Side-chain edits in a minibinder for uroporphyrin-III methyltransferase

The target is a bacterial uroporphyrin-III methyltransferase.

Target sequence: MEILEKRIYEKAEKEDGFRILVDRLWPRGMKKEDAHIDLWAKEIAPSNELRKSYHGKEIDFEEFNAKYLKELNENPETEAFLNQIKKHKTITLMTCVKDITISEVPVLKVFLIKKLL

Starting binder sequence: SEEEELARLGALQDEADRGEDEYDYRIENARSRAQLRAIERRAYAYFETVEDRLLELQNAYIAAGGLQ

Folding the sequences together gives this model.
């Protein structure tokens, strides 16, 4: 399995494979028919409480990453998510965040590599 | 309508993005630990409220049939 990372506002391409939106909030201005997503995995996105702490500047990126990883390991929806995506040759984790490197996507990608590869 | 609810959600998301940039700037330019802590407390209160409002608008968008 290949795991790619992309912003939702970039052009959808066949090479993206199974396209997964991993943000808890829907992308601004994006109509459902224009999103070209196969799955909106909001259930495994960072919790609202974790988002409040991070955006409210209570915790830094390192703490956010550690807490999000803990949420993924403890979330009852995680196993269903893994089962749903494991059959695809290529998946693309998509976010509306301007800089993917400071989003939840890198943490989720590492988690998926450890669980599925 | 779905379009109206999507636009309301998007407008608040844009406001939140601008707020995040503004608080990042203030934090980077704080001149004392006391000033930094005051800025951080205001940021937390602001984003706690904004995140709750974002969820309310998203739920309204979903209820309007936007993401069934």
């Amino acid at each position: 399995m290949e795991i790619l990372e992309k912003r939702i506002y970039e052009k959808a391409e066949k090479e993206d494979g199974f396209r997964i939106l991993v943000d808890r909030l829907w992308p601004r201005g994006m109509k459902k028919e224009d999103a070209h997503i196969d799955l909106w995995a909001k259930e495994i996105a960072p919790s609202n409480e974790l988002r409040k702490s991070y955006h409210g500047k209570e915790i830094d990126f390192e703490e956010f990453n550690a807490k999000y990883l803990k949420e993924l390991n403890e979330n009852p929806e995680t196993e269903a998510f893994l089962n749903q995506i494991k059959k695809h040759k290529t998946i693309t984790l998509m976010t509306c965040v301007k800089d993917i490197t400071i989003s939840e996507v890198p943490v989720l990608k590492v988690f998926l590599i450890k669980k599925l590869l | 309508s779905e379009e109206e609810e999507l636009a309301r959600l998007g407008a608040l998301q844009d406001e939140a993005d601008r707020g995040e940039d503004e608080y990042d700037y203030r934090i980077e330019n704080a001149r004392s630990r006391a000033q930094l802590r005051a800025i951080e407390r205001r940021a937390y209160a602001y984003f706690e409220t904004v995140e709750d409002r974002l969820l309310e608008l998203q739920n309204a968008y979903i209820a309007a049939g936007g993401l069934q």

All structures and changes in binding described here are computed predictions, not measurements.

The first variant changes binder aspartate 52, which forms a salt bridge from helix 2 to target Lys52, to glutamine. It ranks lower than the starting design, which remains the baseline. The variant cannot be placed reliably on the target, but losing the charge pair is a plausible cause.

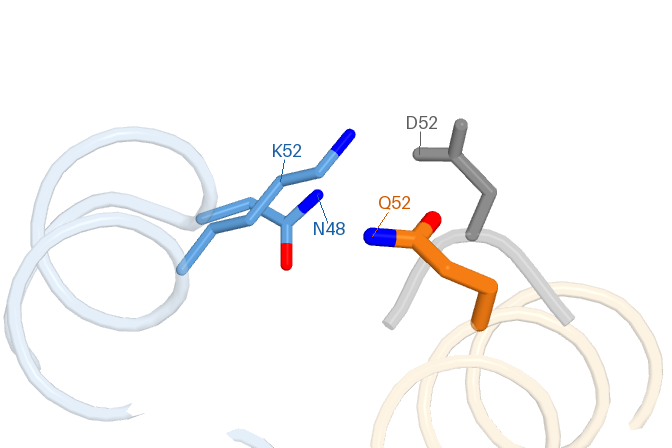
Aspartate 52 to glutamine beside target Asn48 and Lys52, with the old side chain gray, the new one orange and target residues blue. Only one of the repeated predictions is pictured each time, with dashes for its possible hydrogen bonds; some don't hold up in repeat predictions, and the text doesn't count them.

On binder helix 1, glutamate 5 has no stable partner and is changed to phenylalanine. The edit is predicted to be beneficial and enters the baseline. The ring only grazes target Trp26, but binder Glu2 now meets target Lys31 and the Lys32 backbone, and binder Leu6 meets target Met30. The gain may come from better seating of this whole helix end.

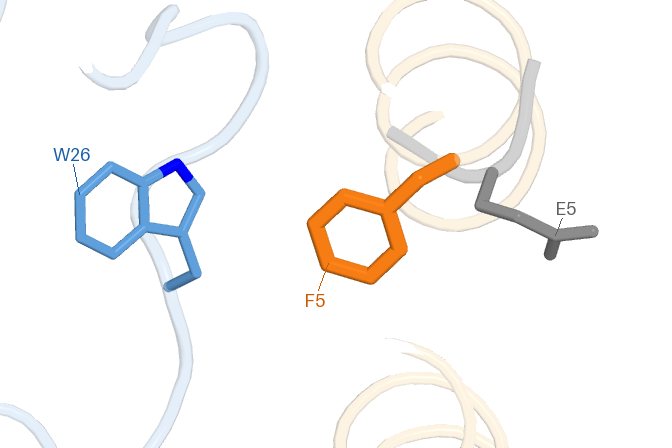
Glutamate 5 to phenylalanine, with target Trp26.

Binder glutamate 51 lies against target Arg51 and Lys52, forming a salt bridge with the arginine. Changing it to glutamine is predicted to be strongly deleterious, and the edit is dropped. No dependable complex emerges. The amide probably gives up the charge attraction while offering nothing in return.

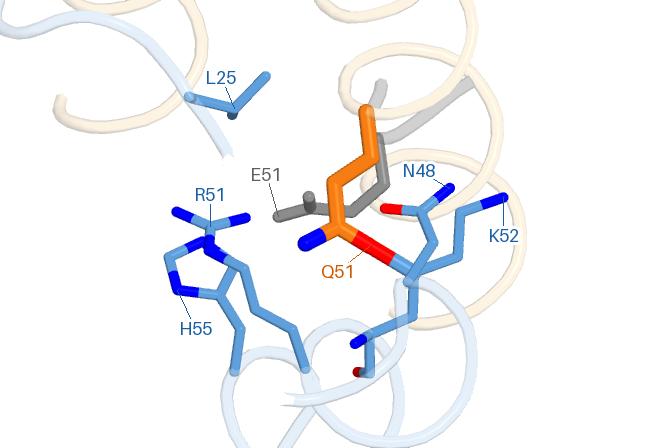
Glutamate 51 to glutamine, with target Arg51, Lys52 and their neighbours.

Another variant takes the same salt-bridging glutamate 51 to leucine. It ranks higher and becomes the baseline. Leucine still rests against target Arg51 and Lys52, and binder Tyr44 gains contact with target Lys52 and Gly56. Arginine and lysine have long hydrocarbon stems, so nonpolar packing may repay the lost charge in a way that polar glutamine cannot.

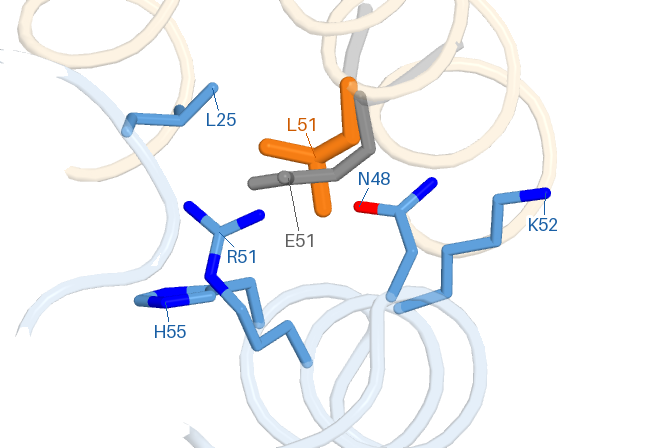
Glutamate 51 to leucine, with target Arg51, Lys52 and their neighbours.

In this baseline, binder aspartate 52 hydrogen-bonds to target Asn48 as well as pairing with target Lys52. Lengthening it to glutamate is predicted to be deleterious, so aspartate stays. The glutamate finds no lasting partner, and binder Glu48 pairs with the lysine instead. Reach seems to matter here as well as charge.

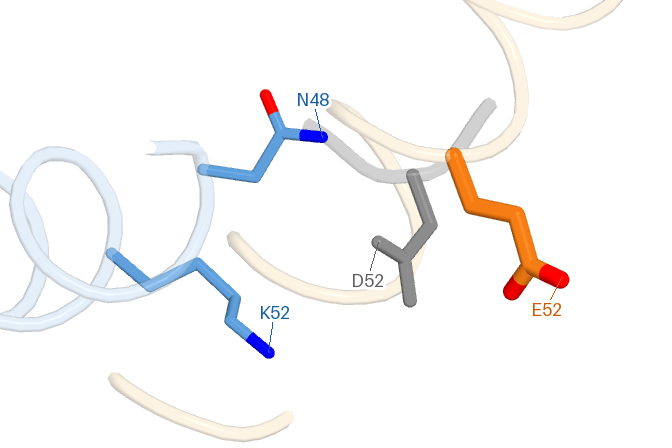
Aspartate 52 to glutamate, with target Asn48 and Lys52.

Two binder edits come together next: glutamate 40 to lysine and leucine 54 to methionine. The glutamate brushes target Gly56 and Lys57, while the leucine sits against target Leu25. The pair ranks higher, and both are carried forward. Each new residue keeps the old partners, so the contacts neither explain the gain nor show which edit supplies it.

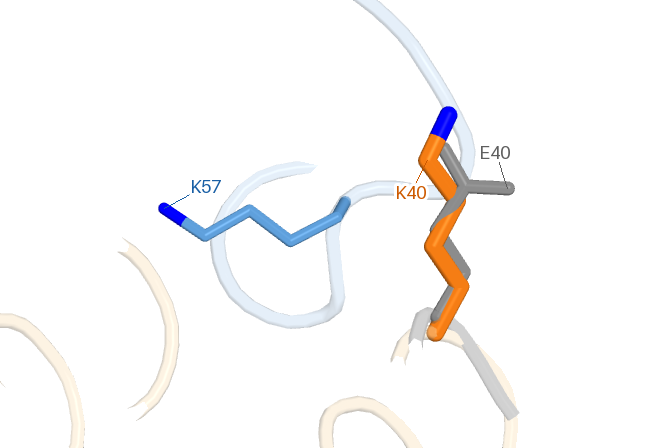
Glutamate 40 to lysine, with target Lys57.

Binder glutamate 2, which touches target Lys31 and hydrogen-bonds to the backbone of target Lys32, becomes tryptophan. This variant ranks lower and is set aside. The indole contacts target Trp26, Lys31 and Lys32, but the hydrogen bond goes, and binder Leu6 loses target Gly29, Met30 and Lys31. Despite some new contacts farther away, the bulky ring appears to cost its neighbour too much.

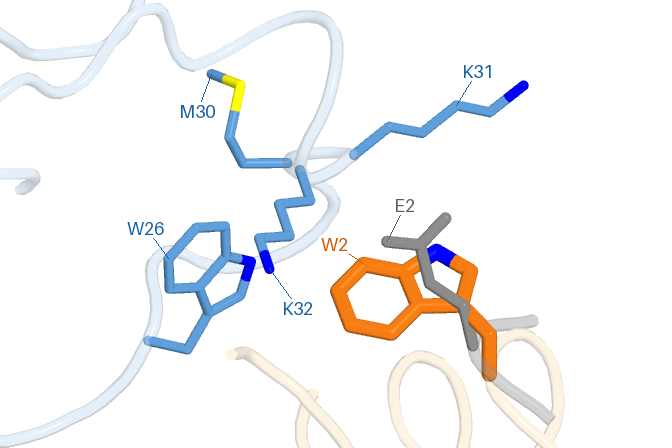
Glutamate 2 to tryptophan, with target Trp26, Met30, Lys31 and Lys32.

Aspartate 17 to tyrosine replaces a binder residue that pairs with target Arg28. The edit is predicted to be neutral, leaving the baseline unchanged. Tyrosine makes no persistent contact. The bridge may be dispensable because binder Asp14 also pairs with that arginine.

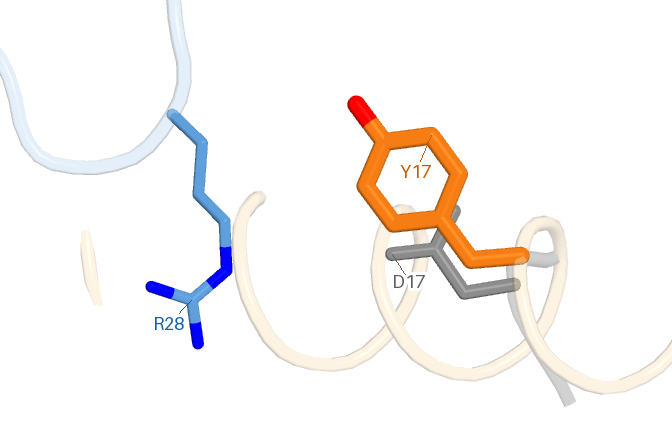
Aspartate 17 to tyrosine, with target Arg28.

Binder aspartate 24, a salt-bridge partner of target Lys57, is changed to glutamate. The variant ranks about level with the baseline and is not adopted. The longer acid does not hold on to the target, which suggests that this bridge adds little, perhaps because binder Glu20 serves the same lysine.

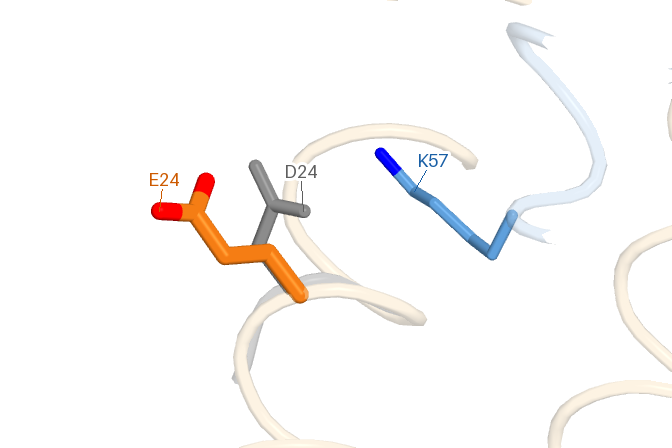
Aspartate 24 to glutamate, with target Lys57.

Binder glutamine 13 hydrogen-bonds to the backbone of target Trp26, lies against target Arg28 and bonds to that arginine through its own backbone. Changing it to tyrosine is predicted to be beneficial, and the baseline takes up the edit. All these interactions persist. A likely reading is that the rigid ring offers the arginine a broader surface while the hydroxyl preserves the bond to the target backbone.

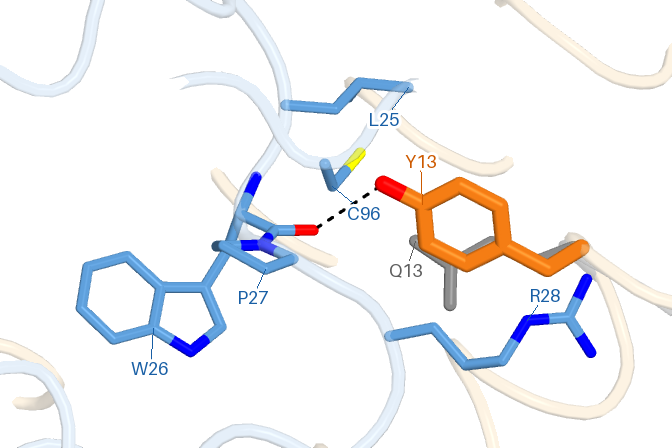
Glutamine 13 to tyrosine, with target Trp26, Arg28 and nearby residues.

The next variant combines tyrosine 13 to methionine, at that same site, with leucine 55 to glutamate, where the binder touches target Asn48. Together they are predicted to be neutral, and neither is kept. Methionine contacts target Leu25 and Arg28 without the hydrogen bonds. Glutamate stays against target Asn48 and adds a salt bridge to target Arg24. A loss and a gain may cancel, though neither edit is tested alone.

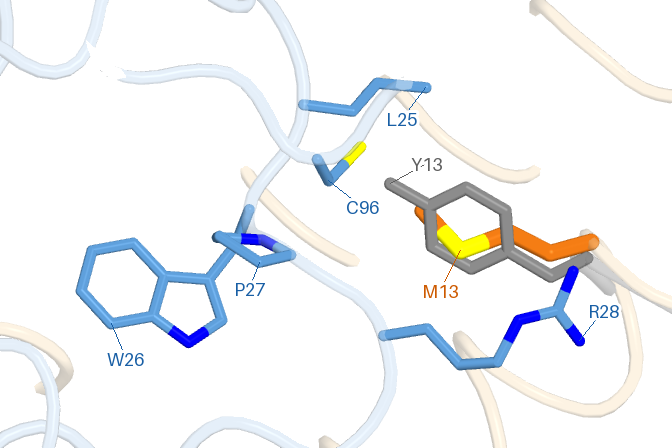
Tyrosine 13 to methionine, with target Leu25, Trp26 and Arg28.

Binder aspartate 24, still paired with target Lys57, now becomes proline. The ranking hardly moves, and the baseline stands. Proline rests against the lysine, and binder Glu20 gains a hydrogen bond to target His55. Since proline often disturbs helices, this is another sign of a tolerant position.

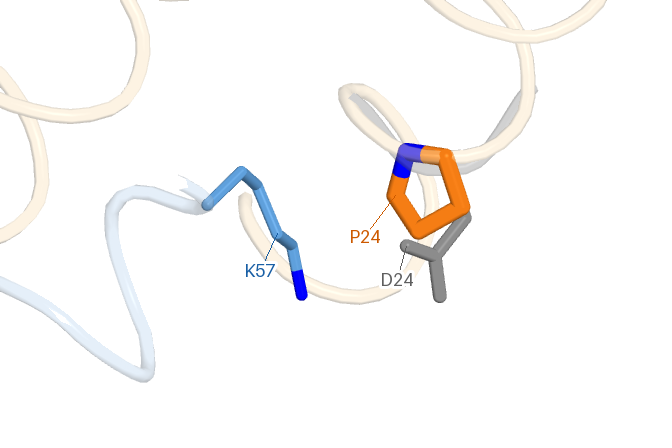
Aspartate 24 to proline, with target Lys57.

Alanine 43 to glutamine and glutamine 58 to methionine are made together on binder helix 2. Ala43 touches target Gly56, while Gln58 hydrogen-bonds to the backbone of target Arg24 and Trp26 and lies against target Leu25 and Trp40. The variant ranks far lower and is discarded. Methionine touches all those partners but loses the hydrogen bonds. The new glutamine reaches target Lys57, which binder Glu20 and Ile27 release, and binder Phe47 leaves target His55. Lost backbone bonds, crowding near the lysine or both could be responsible.

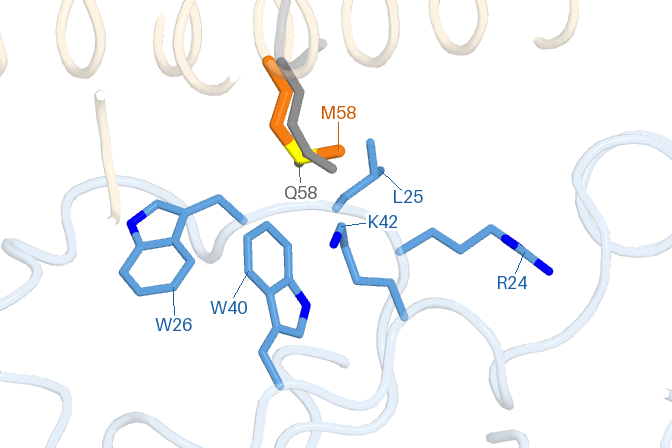
Glutamine 58 to methionine, with target Arg24, Leu25, Trp26 and Trp40.

Aspartate 17 to asparagine removes the charge from one of the binder's partners for target Arg28. This is predicted to be neutral and is not retained. Asparagine only skims the arginine, and a backbone hydrogen bond to it passes from binder Tyr13 to binder Gly10. As with tyrosine here, the charge appears optional.

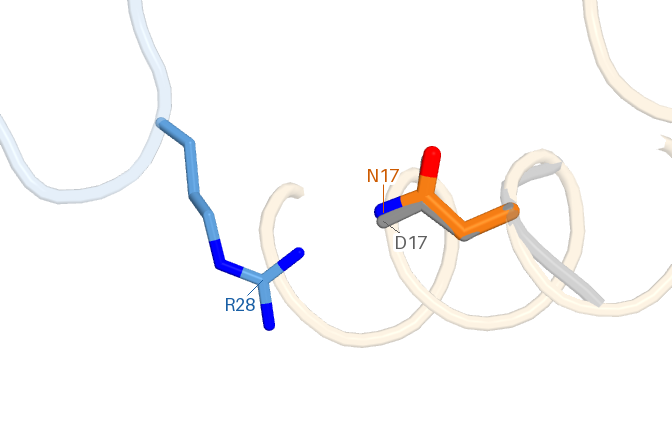
Aspartate 17 to asparagine, with target Arg28.

Tyrosine 44 to arginine is paired with glutamine 58 to arginine. Binder Tyr44 covers target Lys52, Gly56 and Glu58, and binder Gln58 holds the target backbone at Arg24 and Trp26. The combination is predicted to be strongly deleterious and is rejected. There is no trustworthy bound structure to inspect, though a long cation might fit poorly where the glutamine sits.

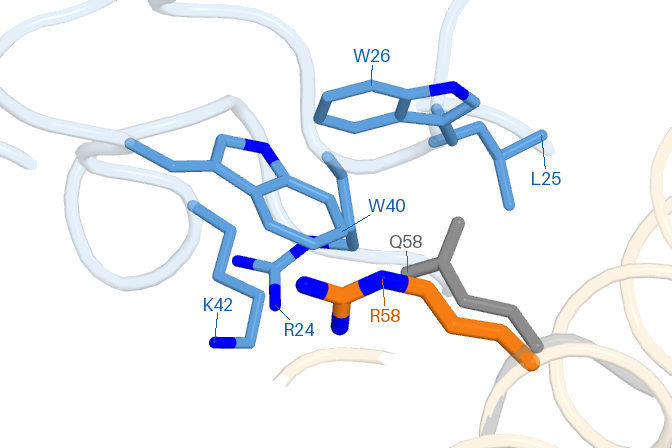
Glutamine 58 to arginine, laid onto the baseline pose near target Arg24, Leu25, Trp26 and Trp40.

Aspartate 52 to serine and leucine 55 to lysine alter two binder residues that meet target Asn48, the aspartate also bridging to target Lys52. This variant ranks far lower, so both original residues stay. Its position on the target is uncertain. Removing an acid and adding a base near target Lys52 and Arg24 is plausibly unfavorable, but the two effects cannot be separated.

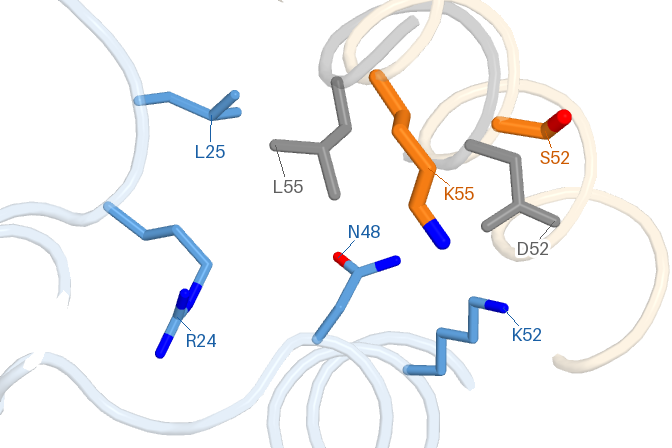
Aspartate 52 to serine and leucine 55 to lysine, laid onto the baseline pose near target Arg24, Leu25, Asn48 and Lys52.

Binder tyrosine 44 to arginine is now tried alone, replacing the ring over target Lys52, Gly56 and Glu58. It is predicted to be neutral, and tyrosine remains. Arginine keeps contact with target Lys52 and forms salt bridges to target Glu49 and Glu58, apparently an even trade. This points to the edit at binder position 58, alone or in combination, as the source of the double-arginine penalty.

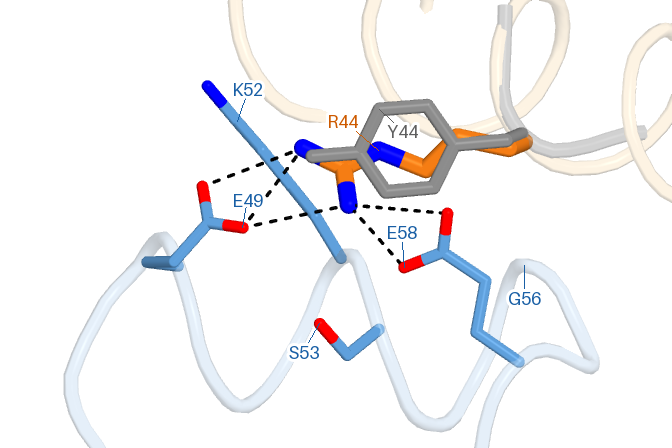
Tyrosine 44 to arginine, with target Glu49, Lys52, Gly56 and Glu58.

Tyrosine 13 to alanine comes with glutamate 48 to aspartate. Binder Tyr13 engages target Trp26 and Arg28, and binder Glu48 leans on target Lys52. The pair ranks lower and is left out. Alanine still touches the arginine but loses the hydrogen bonds, while aspartate gains a salt bridge to the lysine. Trimming the tyrosine seems the likelier cause, although it is not isolated.

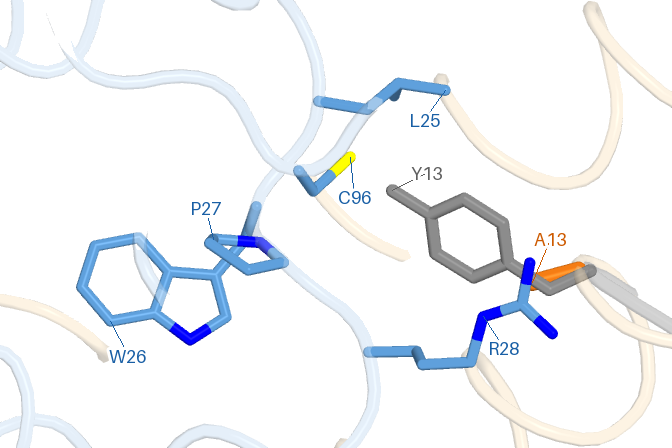
Tyrosine 13 to alanine, with target Trp26, Arg28 and nearby residues.

Phenylalanine 5 to tyrosine and tyrosine 13 to phenylalanine move a hydroxyl between two binder rings. In the baseline, the first rests on target Trp26 and the second bonds to its backbone. The swap is predicted to be deleterious and is not kept. Binder Tyr5 makes only glancing contact, and binder Phe13 lies against target Arg28 without hydrogen bonds. Contacts with target Gly29 and Asn48 also disappear. The hydroxyl may be useful at position 13, unwelcome at position 5, or both.

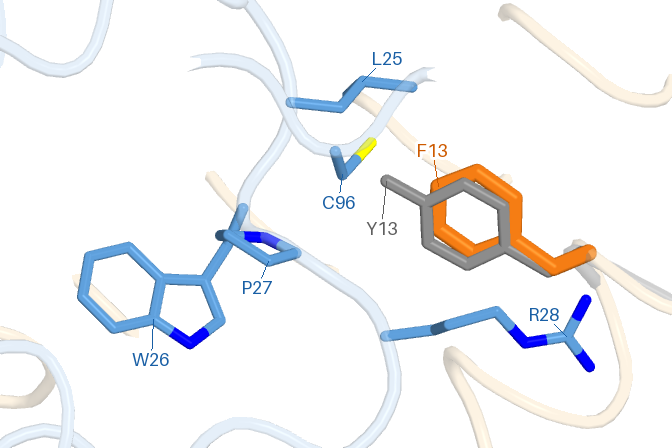
Tyrosine 13 to phenylalanine, with target Trp26, Arg28 and nearby residues.

The best design of the series carries Phe5, Tyr13, Lys40, Leu51 and Met54. It ranks far higher than the start, and its interface is predicted with confidence.

Final binder sequence: SEEEFLARLGALYDEADRGEDEYDYRIENARSRAQLRAIKRRAYAYFETVLDRMLELQNAYIAAGGLQ

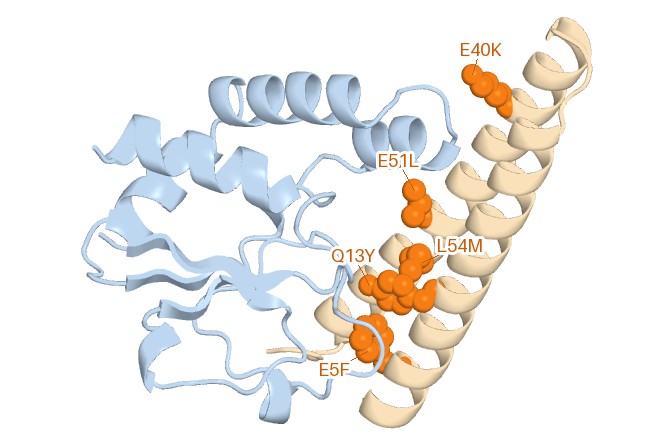
The final complex, with the target pale blue, the binder pale orange and side chains that differ from the start as orange spheres.

Along the target loop from Arg24 to Lys31, the predictions favor side chains that both pack and hydrogen-bond to the backbone: tyrosine at binder position 13 and glutamine at 58, though the evidence for the latter comes from paired edits. They also favor phenylalanine at binder position 5, beside target Trp26. Against the target helix bearing Asn48, Arg51 and Lys52, they prefer a nonpolar leucine at binder position 51 and a short acid, aspartate, at 52. Binder Lys40 and Met54 are supported only as a pair.

Binder positions 17, 24 and 44 tolerate the single edits tried, so a modelled salt bridge or ring contact is not always essential. The predictions argue against tryptophan at binder position 2, glutamine at 51, and lengthening or neutralizing the acid at 52. More tentatively, they disfavor lysine at 55 and giving up the hydrogen bonds from 13 and 58 to the target backbone.